Engineer: The target is an HMA domain-containing protein from Betaproteobacteria: MPETIFHIPTMRTQDDADAVMFELQDLPCVNQADVHLAEQTAWISHTAMIAPEDLAAALAEAGYEARVQGA

The starting antibody Fv, numbered sequentially along each chain, is: VH: EVQLVQSGAEVKKPGESLKISCKGSGYDFTRSRIGWVRQMPGKGLEWMGLIRSRRGTTEYSPSFQGQVTISADKSITTAYLQWSSLKASDTAMYYCARIDFKNTTTYDSWGQGTLVTVSS VL: DIVMTQTPLSSPVTLGQPASISCRSSQSLLTLIGINRLSWLQQRPGQPPRLLIYEASNRASGVPDRFSGSGAGTDFTLKISRVEAEDVGVYYCMQTYDIPATFGGGTKVEIK

Co-folded model of the target and the binder:
């Protein structure tokens, strides 16, 4: 199953982490998501029907810049 | 206080339809997923599927795909599990559970269960 | 599907003594950001399941500290340091790493 890790430098508070979790887990084709606030990272388990750039676009619409980490 | 309250016990005959409900309260229903779990008499737990409460999109276990329909009505904070034609093998306890969107993605609140008995 | 194997199937325990339950997964439950997607549930007789432990080792709210979880990857353990009468029931491990979520077969804890 495809997995994506983002660095999200604009995710700075617990409210940001909660919002990122909500946006990711609300997306179709996303199976699971985790955030690690101290490291400003998000992990997403998803199907191939949603690309990493689509995930990033959804986060950007919510106000969170996301870059694929470890590419 | 987060609560999931399920509809009452059902006694049905094979071939009948059924829709059971799970009403959430004490939290924002749209910021959650609701999962359904079957427990056959004297057996363990089986994950059936989930619904994303805001969008209404679903995921099913392969074992239950095409066997049940999961739906939700967010205006009354309620998820549903539905059969079009019950079988005797559907006799079980059915639980709903909430997936909190905070950091863990785990089932942190469970309904009291709905016993479904299907016998001729 | 990720297979979850629990041992033992039954754990009769003298009141006040420890209990230990093992769960093994067919693949690692450790996410790329270092979180184990393993939970422990308690089901008391006649009751729904209750979350005890999430992320392998974190106690859920209201869970007594005699319950502890440990392990990582594919091997996980739930311990009850001193079993009390209210701890009687069936304990399940559950993975939420992948869809479909899957459960171990359960371990019945009972007082002998």
């Amino acid at each position: 199953m495809p997995e994506t890790i983002f660095h999200i430098p604009t995710m700075r508070t617990q409210d940001d982490a909660d919002a990122v979790m909500f946006e990711l887990q609300d997306l179709p084709c996303v199976n699971q998501a985790d955030v690690h606030l101290a490291e400003q990272t998000a992990w997403i388990s998803h199907t191939a029907m949603i690309a990493p750039e689509d995930l990033a676009a959804a986060l950007a619409e919510a106000g969170y810049e996301a870059r694929v980490q470890g590419a | 206080e987060v609560q999931l309250v399920q509809s009452g016990a059902e006694v049905k005959k094979p071939g009948e339809s059924l829709k059971i409900s799970c009403k959430g309260s004490g939290y924002d229903f749209t910021r959650s997923r609701i999962g359904w779990v079957r427990q056959m008499p004297g057996k363990g737990l089986e994950w059936m599927g989930l619904i994303r409460s805001r969008r209404g999109t679903t995921e099913y276990s392969p074992s239950f795909q095409g066997q049940v329909t999961i739906s939700a009505d967010k205006s009354i904070t309620t998820a549903y599990l539905q059969w079009s034609s019950l079988k005797a093998s559907d006799t079980a306890m059915y639980y709903c559970a909430r997936i909190d969107f905070k950091n863990t993605t785990t089932y942190d609140s469970w309904g009291q269960g709905t016993l479904v008995t299907v016998s001729s | 599907d990720i297979v979850m194997t629990q041992t033992p199937l039954s754990s009769p325990v003298t009141l006040g003594q420890p209990a230990s339950i093992s769960c093994r997964s067919s693949q690692s439950l450790l996410t790329l950001i270092g979180i184990n997607r393993l939970s422990w549930l308690q089901q008391r007789p006649g009751q729904p399941p209750r979350l005890l432990i999430y992320e392998a080792s974190n106690r859920a709210s209201g869970v007594p500290d005699r319950f502890s979880g440990s392990g990582a990857g594919t091997d996980f353990t739930l311990k009850i340091s001193r079993v009390e009468a209210e701890d009687v029931g069936v304990y399940y491990c559950m993975q939420t790493y992948d869809i479909p979520a899957t459960f171990g077969g359960g371990t019945k804890v009972e007082i002998k």

Analyst: Every structure and outcome here is a model's prediction, and none is a measurement.

Engineer: What does the first trial, heavy-chain R55H/D100E, do?

Analyst: It ranks lower than the starting design, which remains the template. In CDR-H2, Arg55 lies against target Asp26, forming a salt bridge and a hydrogen bond to its backbone, while Asp100 in CDR-H3 has no stable contact. Losing the charge pair may explain the drop, but the variant has no reliable pose and neither replacement is isolated.

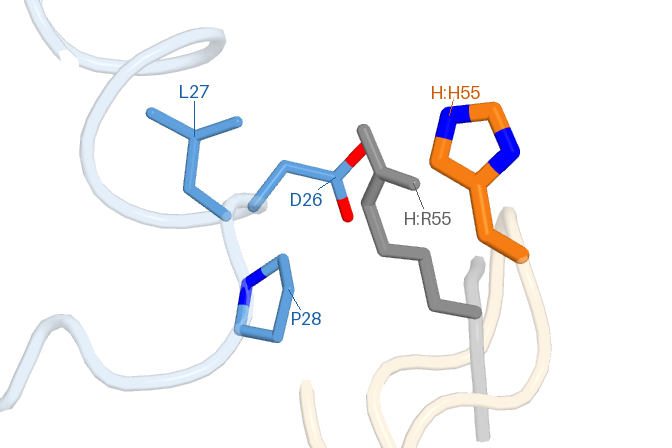
Heavy-chain R55H near target Asp26, Leu27 and Pro28, with the old side chain gray, the new one orange and target residues blue. Throughout, dashed lines are the polar contacts of just the one model drawn; some don't hold up in repeat predictions, and the text doesn't count them.

Engineer: What about heavy-chain R33S, in CDR-H1?

Analyst: That is a large predicted loss. Arg33 hydrogen-bonds to the backbone of target Gln25, Val30 and Asn31, and also bonds to and rests against the Gln25 side chain. The variant's placement is uncertain, but serine is probably too short to span these sites.

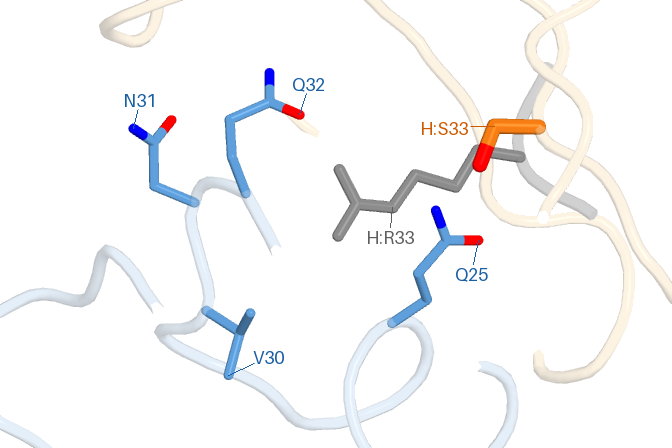
Heavy-chain R33S beside target Gln25, Val30 and Asn31.

Engineer: And heavy-chain R33Y/R52M?

Analyst: The pair is predicted to weaken binding. In the template, Arg52 of CDR-H2 lies against target Asp26 and Leu27 and hydrogen-bonds to the backbone of Leu27 and Val30. Two arginines that hold the same target loop are thus removed together. No dependable pose emerges, and their effects cannot be separated.

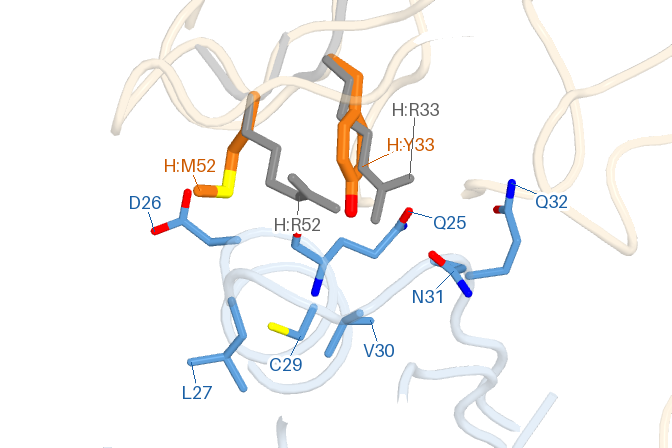
Heavy-chain R33Y/R52M, overlaid on the template's pose, near target Gln25, Leu27 and Val30.

Engineer: How does heavy-chain R33A fare with light-chain R37D?

Analyst: It ranks lower. Alanine cannot supply the hydrogen bonds of heavy-chain Arg33, and light-chain Arg37, which forms a salt bridge from CDR-L1 to target Asp34, becomes a potentially repelling acid. Either could matter, but the modelled complex is too uncertain to tell.

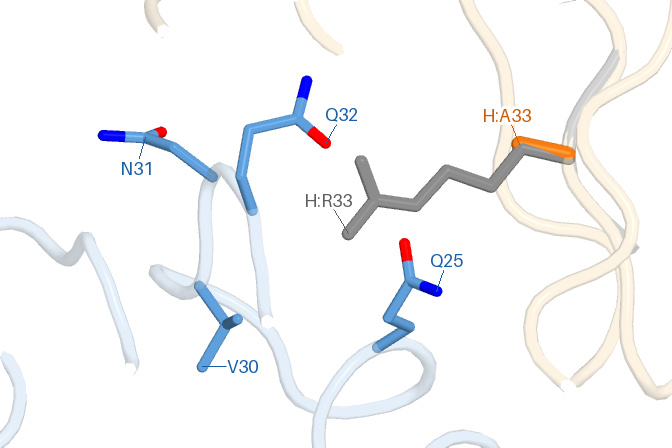
Heavy-chain R33A, overlaid on the template's pose, near target Gln25, Val30 and Asn31.

Engineer: What happens with heavy-chain R33I?

Analyst: It is predicted to be damaging. Isoleucine offers bulk but no side-chain donors for the target's backbone oxygens, a plausible cause although the new contacts are unresolved.

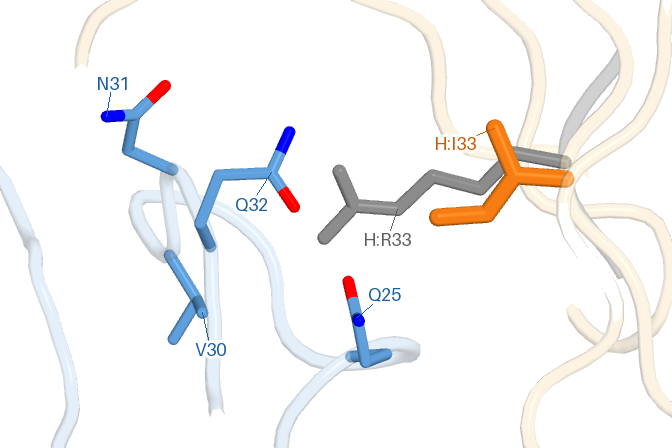
Heavy-chain R33I with target Gln25, Val30 and Asn31.

Engineer: And light-chain I33L, in CDR-L1?

Analyst: It ranks about the same, so the template stays. Leucine keeps isoleucine's packing against target Asp34 and Trp43 and adds His36, while heavy-chain Thr57 settles against target Pro28. Either hydrophobic shape seems to suit this strand surface.

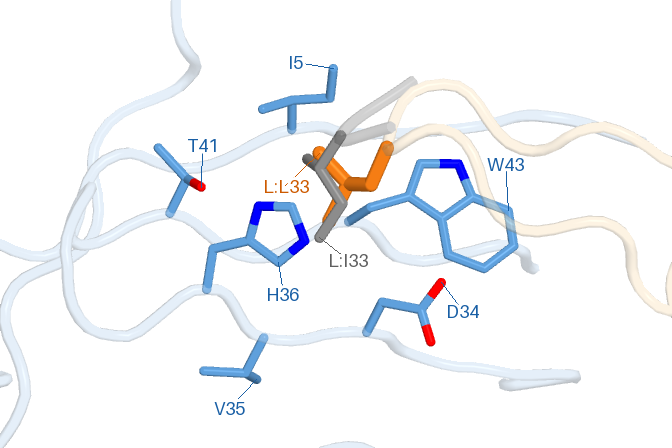
Light-chain I33L beside target Asp34, His36 and Trp43.

Engineer: What does heavy-chain R33L give?

Analyst: A predicted loss. The pose is unreliable, but leucine's nonpolar side chain cannot reproduce arginine's hydrogen bonds to target Gln25, Val30 and Asn31.

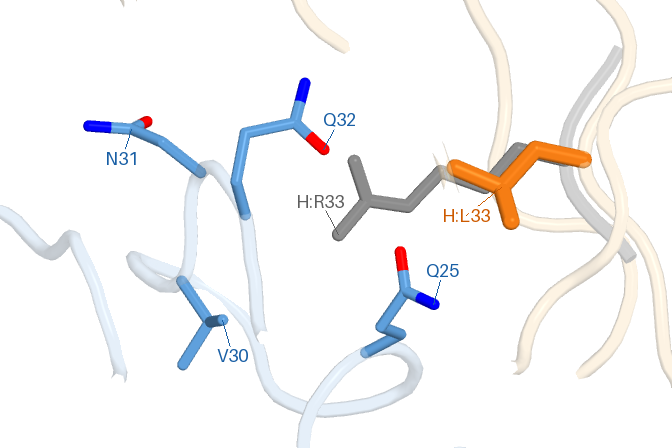
Heavy-chain R33L, overlaid on the template's pose, near target Gln25, Val30 and Asn31.

Engineer: And heavy-chain R33N?

Analyst: This also ranks lower, with no clear placement on the target. Asparagine can donate hydrogen bonds, so polarity alone seems insufficient. Arginine's reach, charge and multiple donors probably work together.

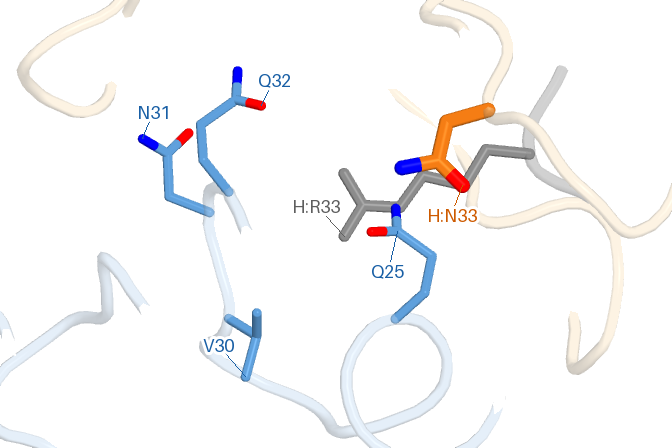
Heavy-chain R33N beside target Gln25, Val30 and Asn31.

Engineer: How about light-chain T31I?

Analyst: It is predicted to be tolerated, without displacing the template. Both side chains rest against target Trp43 from CDR-L1, suggesting that threonine's hydroxyl is dispensable. Heavy-chain Thr104 gains contacts with target Gln25 and the Ala33 backbone, to no evident benefit.

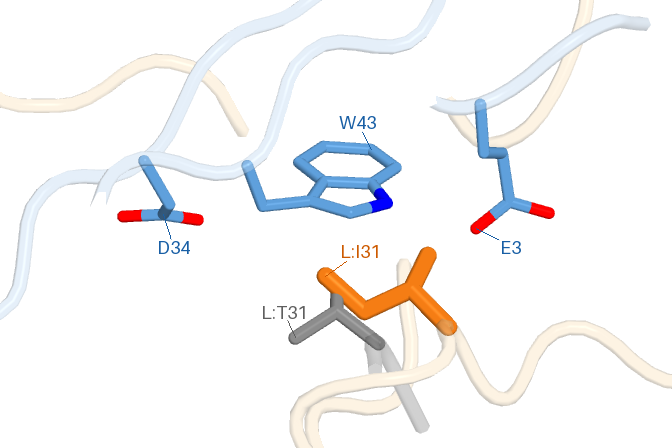
Light-chain T31I near target Glu3, Asp34 and Trp43.

Engineer: What of heavy-chain E59K with light-chain I99T?

Analyst: The ranking is essentially unchanged, and neither is kept. Heavy-chain position 59, in CDR-H2, only grazes the target with either charge. In CDR-L3, threonine gives up isoleucine's packing against target Asn31. Heavy-chain Arg33 loses two bonds to the target backbone and Arg52 its packing against Asp26, perhaps offset by heavy-chain Thr104 engaging target Gln25 and Ala33.

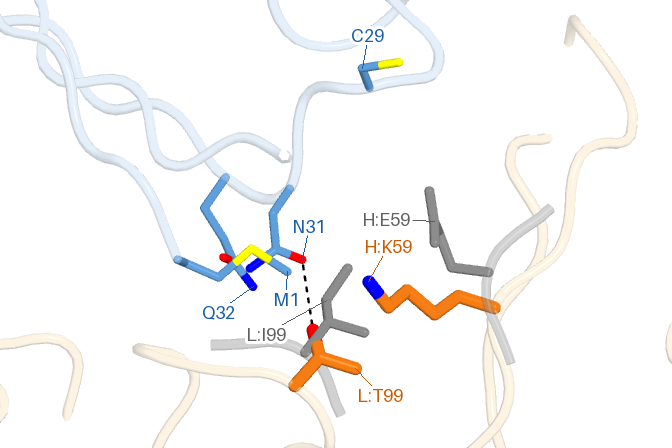
Heavy-chain E59K and light-chain I99T near target Cys29, Asn31 and Gln32.

Engineer: And heavy-chain T57N?

Analyst: It ranks level with the template and is left behind. Asparagine in CDR-H2 sits against target Pro28, which threonine only brushes, but that closer contact appears to add little.

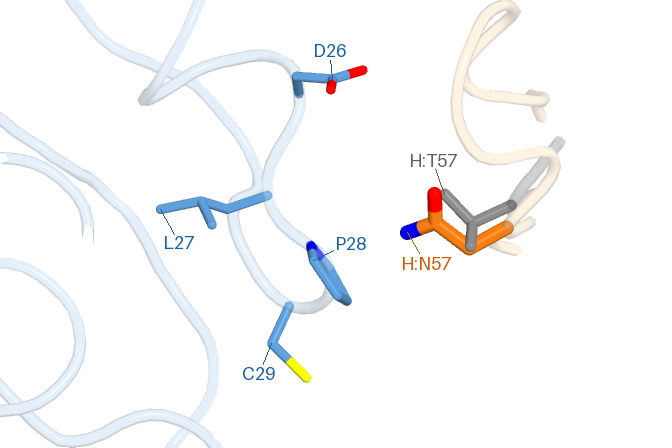
Heavy-chain T57N beside target Pro28.

Engineer: What does heavy-chain R54G/T104A do?

Analyst: It brings a large predicted gain and becomes the template. Arg54 in CDR-H2 lies against target Phe22 and Asp26, forming a salt bridge with the latter, whereas glycine bonds to Asp26 through its backbone. The backbone of heavy-chain Arg55 now does likewise, and heavy-chain Arg55 and Thr57 gain packing against target Leu27 and Pro28, respectively.

In CDR-H3, Thr104 only skims target Met21 and Asp34, while the Ala104 backbone hydrogen-bonds to Gln32. Smaller residues may let both loops sit closer, but neither replacement can be credited alone.

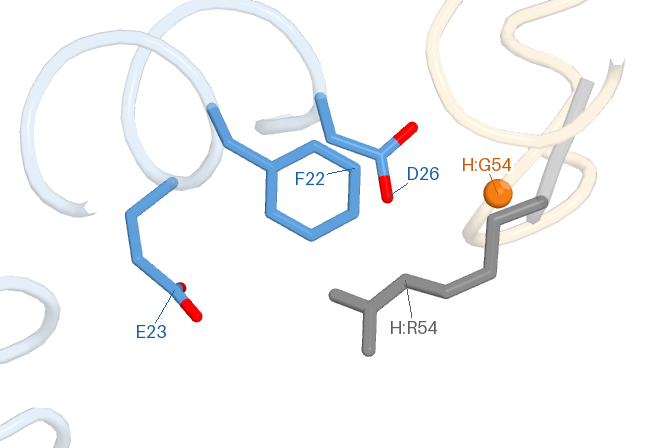
Heavy-chain R54G near target Phe22, Glu23 and Asp26.

Engineer: How does light-chain R37M compare with that template?

Analyst: It is predicted to strengthen binding and is carried forward. In that template, Arg37 touches and hydrogen-bonds to target Gln32, with no salt bridge to Asp34. Methionine keeps only the packing, and light-chain Asp98 loses a bond to the target Met1 backbone. These contacts do not explain the gain, though an uncharged side chain may be easier to bury here.

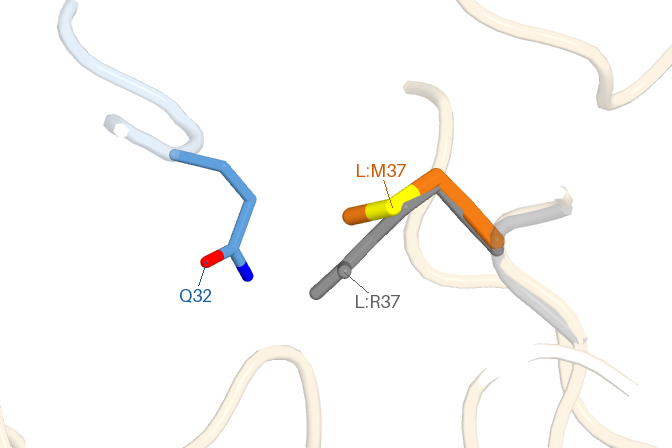
Light-chain R37M beside target Gln32.

Engineer: And heavy-chain T106S?

Analyst: The predicted effect is neutral, so the template stands. Neither residue makes a lasting target contact from this CDR-H3 position.

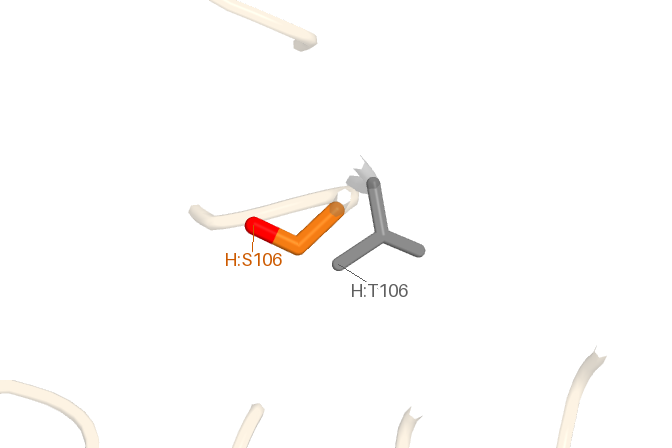
Heavy-chain T106S, with no target residue close enough to draw.

Engineer: What about heavy-chain R52Y?

Analyst: It ranks far lower. Arg52 lies along target Asp26, Leu27 and Pro28 and bonds to the backbone of Leu27 and Val30. Tyrosine retains only the Val30 bond. Heavy-chain Gly54 also loses its bond to Asp26, and Arg55 its packing against Leu27, suggesting that Arg52 helps seat the whole CDR-H2 loop.

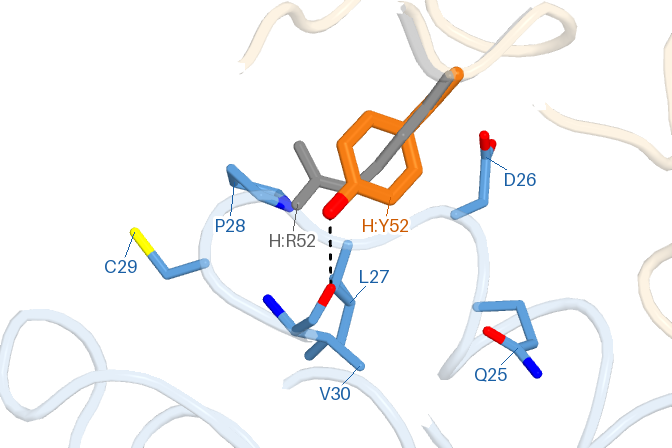
Heavy-chain R52Y with target Asp26, Leu27, Pro28 and Val30.

Engineer: How does heavy-chain R31H fare?

Analyst: It ranks about the same and is not adopted. Both residues lean on target Phe22 from CDR-H1, so this contact probably needs no positive charge.

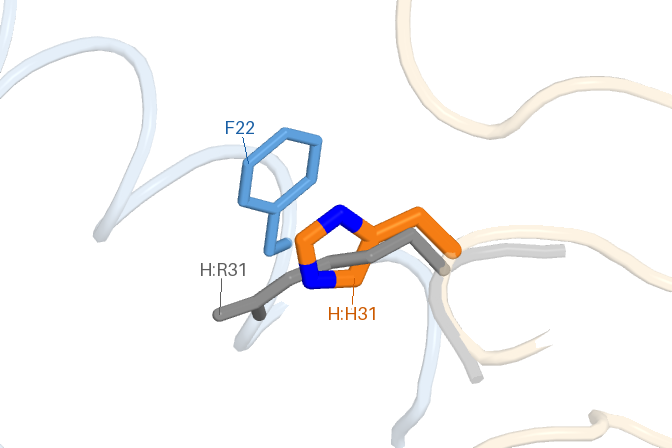
Heavy-chain R31H beside target Phe22.

Engineer: And heavy-chain I99A?

Analyst: It is predicted to be advantageous and joins the template. Ile99 scarcely reaches target Gln32, and alanine has no stable contact. Further along CDR-H3, however, Lys102 now meets target Met21, Asn103 hydrogen-bonds to target Gln32, and Ala104 rests against target Gln25. Removing bulk probably acts indirectly, by letting the loop settle.

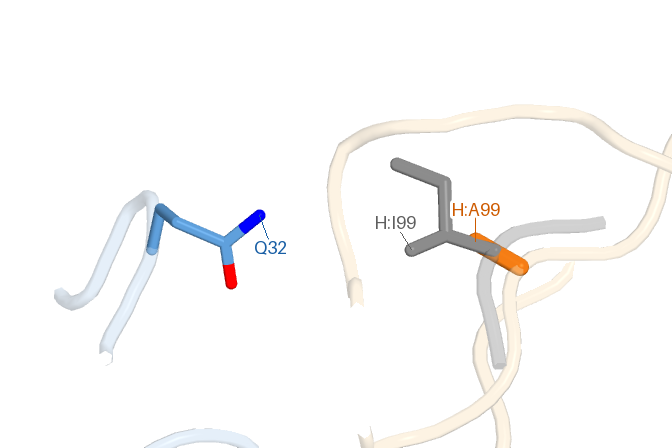
Heavy-chain I99A near target Gln32.

Engineer: What happens with heavy-chain R33G and light-chain I35T?

Analyst: Together they are predicted to weaken binding greatly. Glycine loses all of Arg33's hydrogen bonds to the target, and heavy-chain Gly54, Arg55 and Thr57 each lose a contact along target Asp26 to Pro28. In CDR-L1, Thr35 bonds to target Asp34 and His36, where isoleucine only grazes Asp34, and heavy-chain Arg52, Arg55 and Lys102 gain contacts too. The earlier trials make losing Arg33 the likely cause, though this pair does not isolate it.

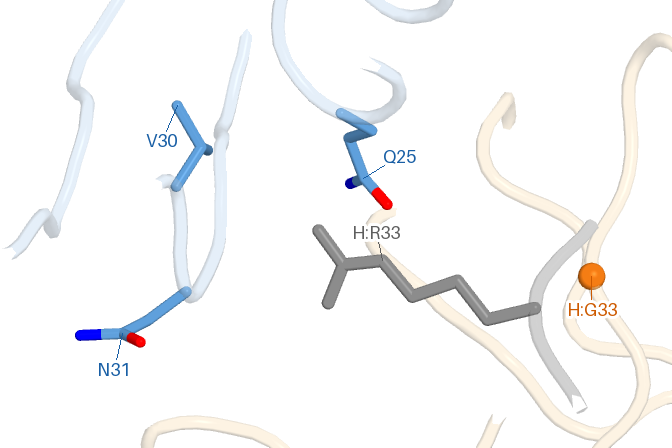
Heavy-chain R33G near target Gln25, Val30 and Asn31.

Engineer: Which design ranks highest overall?

Analyst: The one carrying heavy-chain R54G/I99A/T104A and light-chain R37M, which ranks far above the start and has a confidently predicted interface: VH: EVQLVQSGAEVKKPGESLKISCKGSGYDFTRSRIGWVRQMPGKGLEWMGLIRSGRGTTEYSPSFQGQVTISADKSITTAYLQWSSLKASDTAMYYCARADFKNATTYDSWGQGTLVTVSS VL: DIVMTQTPLSSPVTLGQPASISCRSSQSLLTLIGINMLSWLQQRPGQPPRLLIYEASNRASGVPDRFSGSGAGTDFTLKISRVEAEDVGVYYCMQTYDIPATFGGGTKVEIK

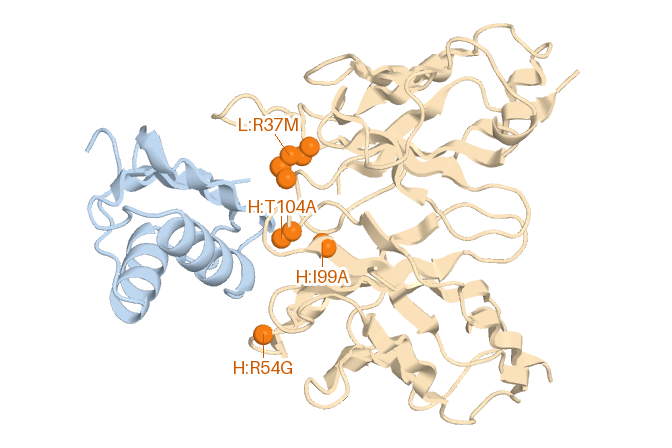
The whole final complex, with the target pale blue, the binder pale orange and side chains that differ from the start as orange spheres.

Engineer: So what does this target want from a binder?

Analyst: The predictions favor long hydrogen-bond donors facing the target backbone from Gln25 to Asn31, namely arginine at heavy-chain positions 33 and 52, with heavy-chain Arg55 pairing with target Asp26. They also favor small residues at heavy-chain 54 and 104, taken together, and at heavy-chain 99. CDR-H3 then covers the target helix with Phe101 and bonds to target Gln32 through Asn103, Ala104 and Thr105.

On the light chain, they favor methionine at 37 against target Gln32, and accept isoleucine or leucine at 33 against target Trp43. They argue against replacing heavy-chain Arg33 or Arg52, whether with small, hydrophobic or aromatic residues, and against counting on extra peripheral contacts to make up for those backbone hydrogen bonds.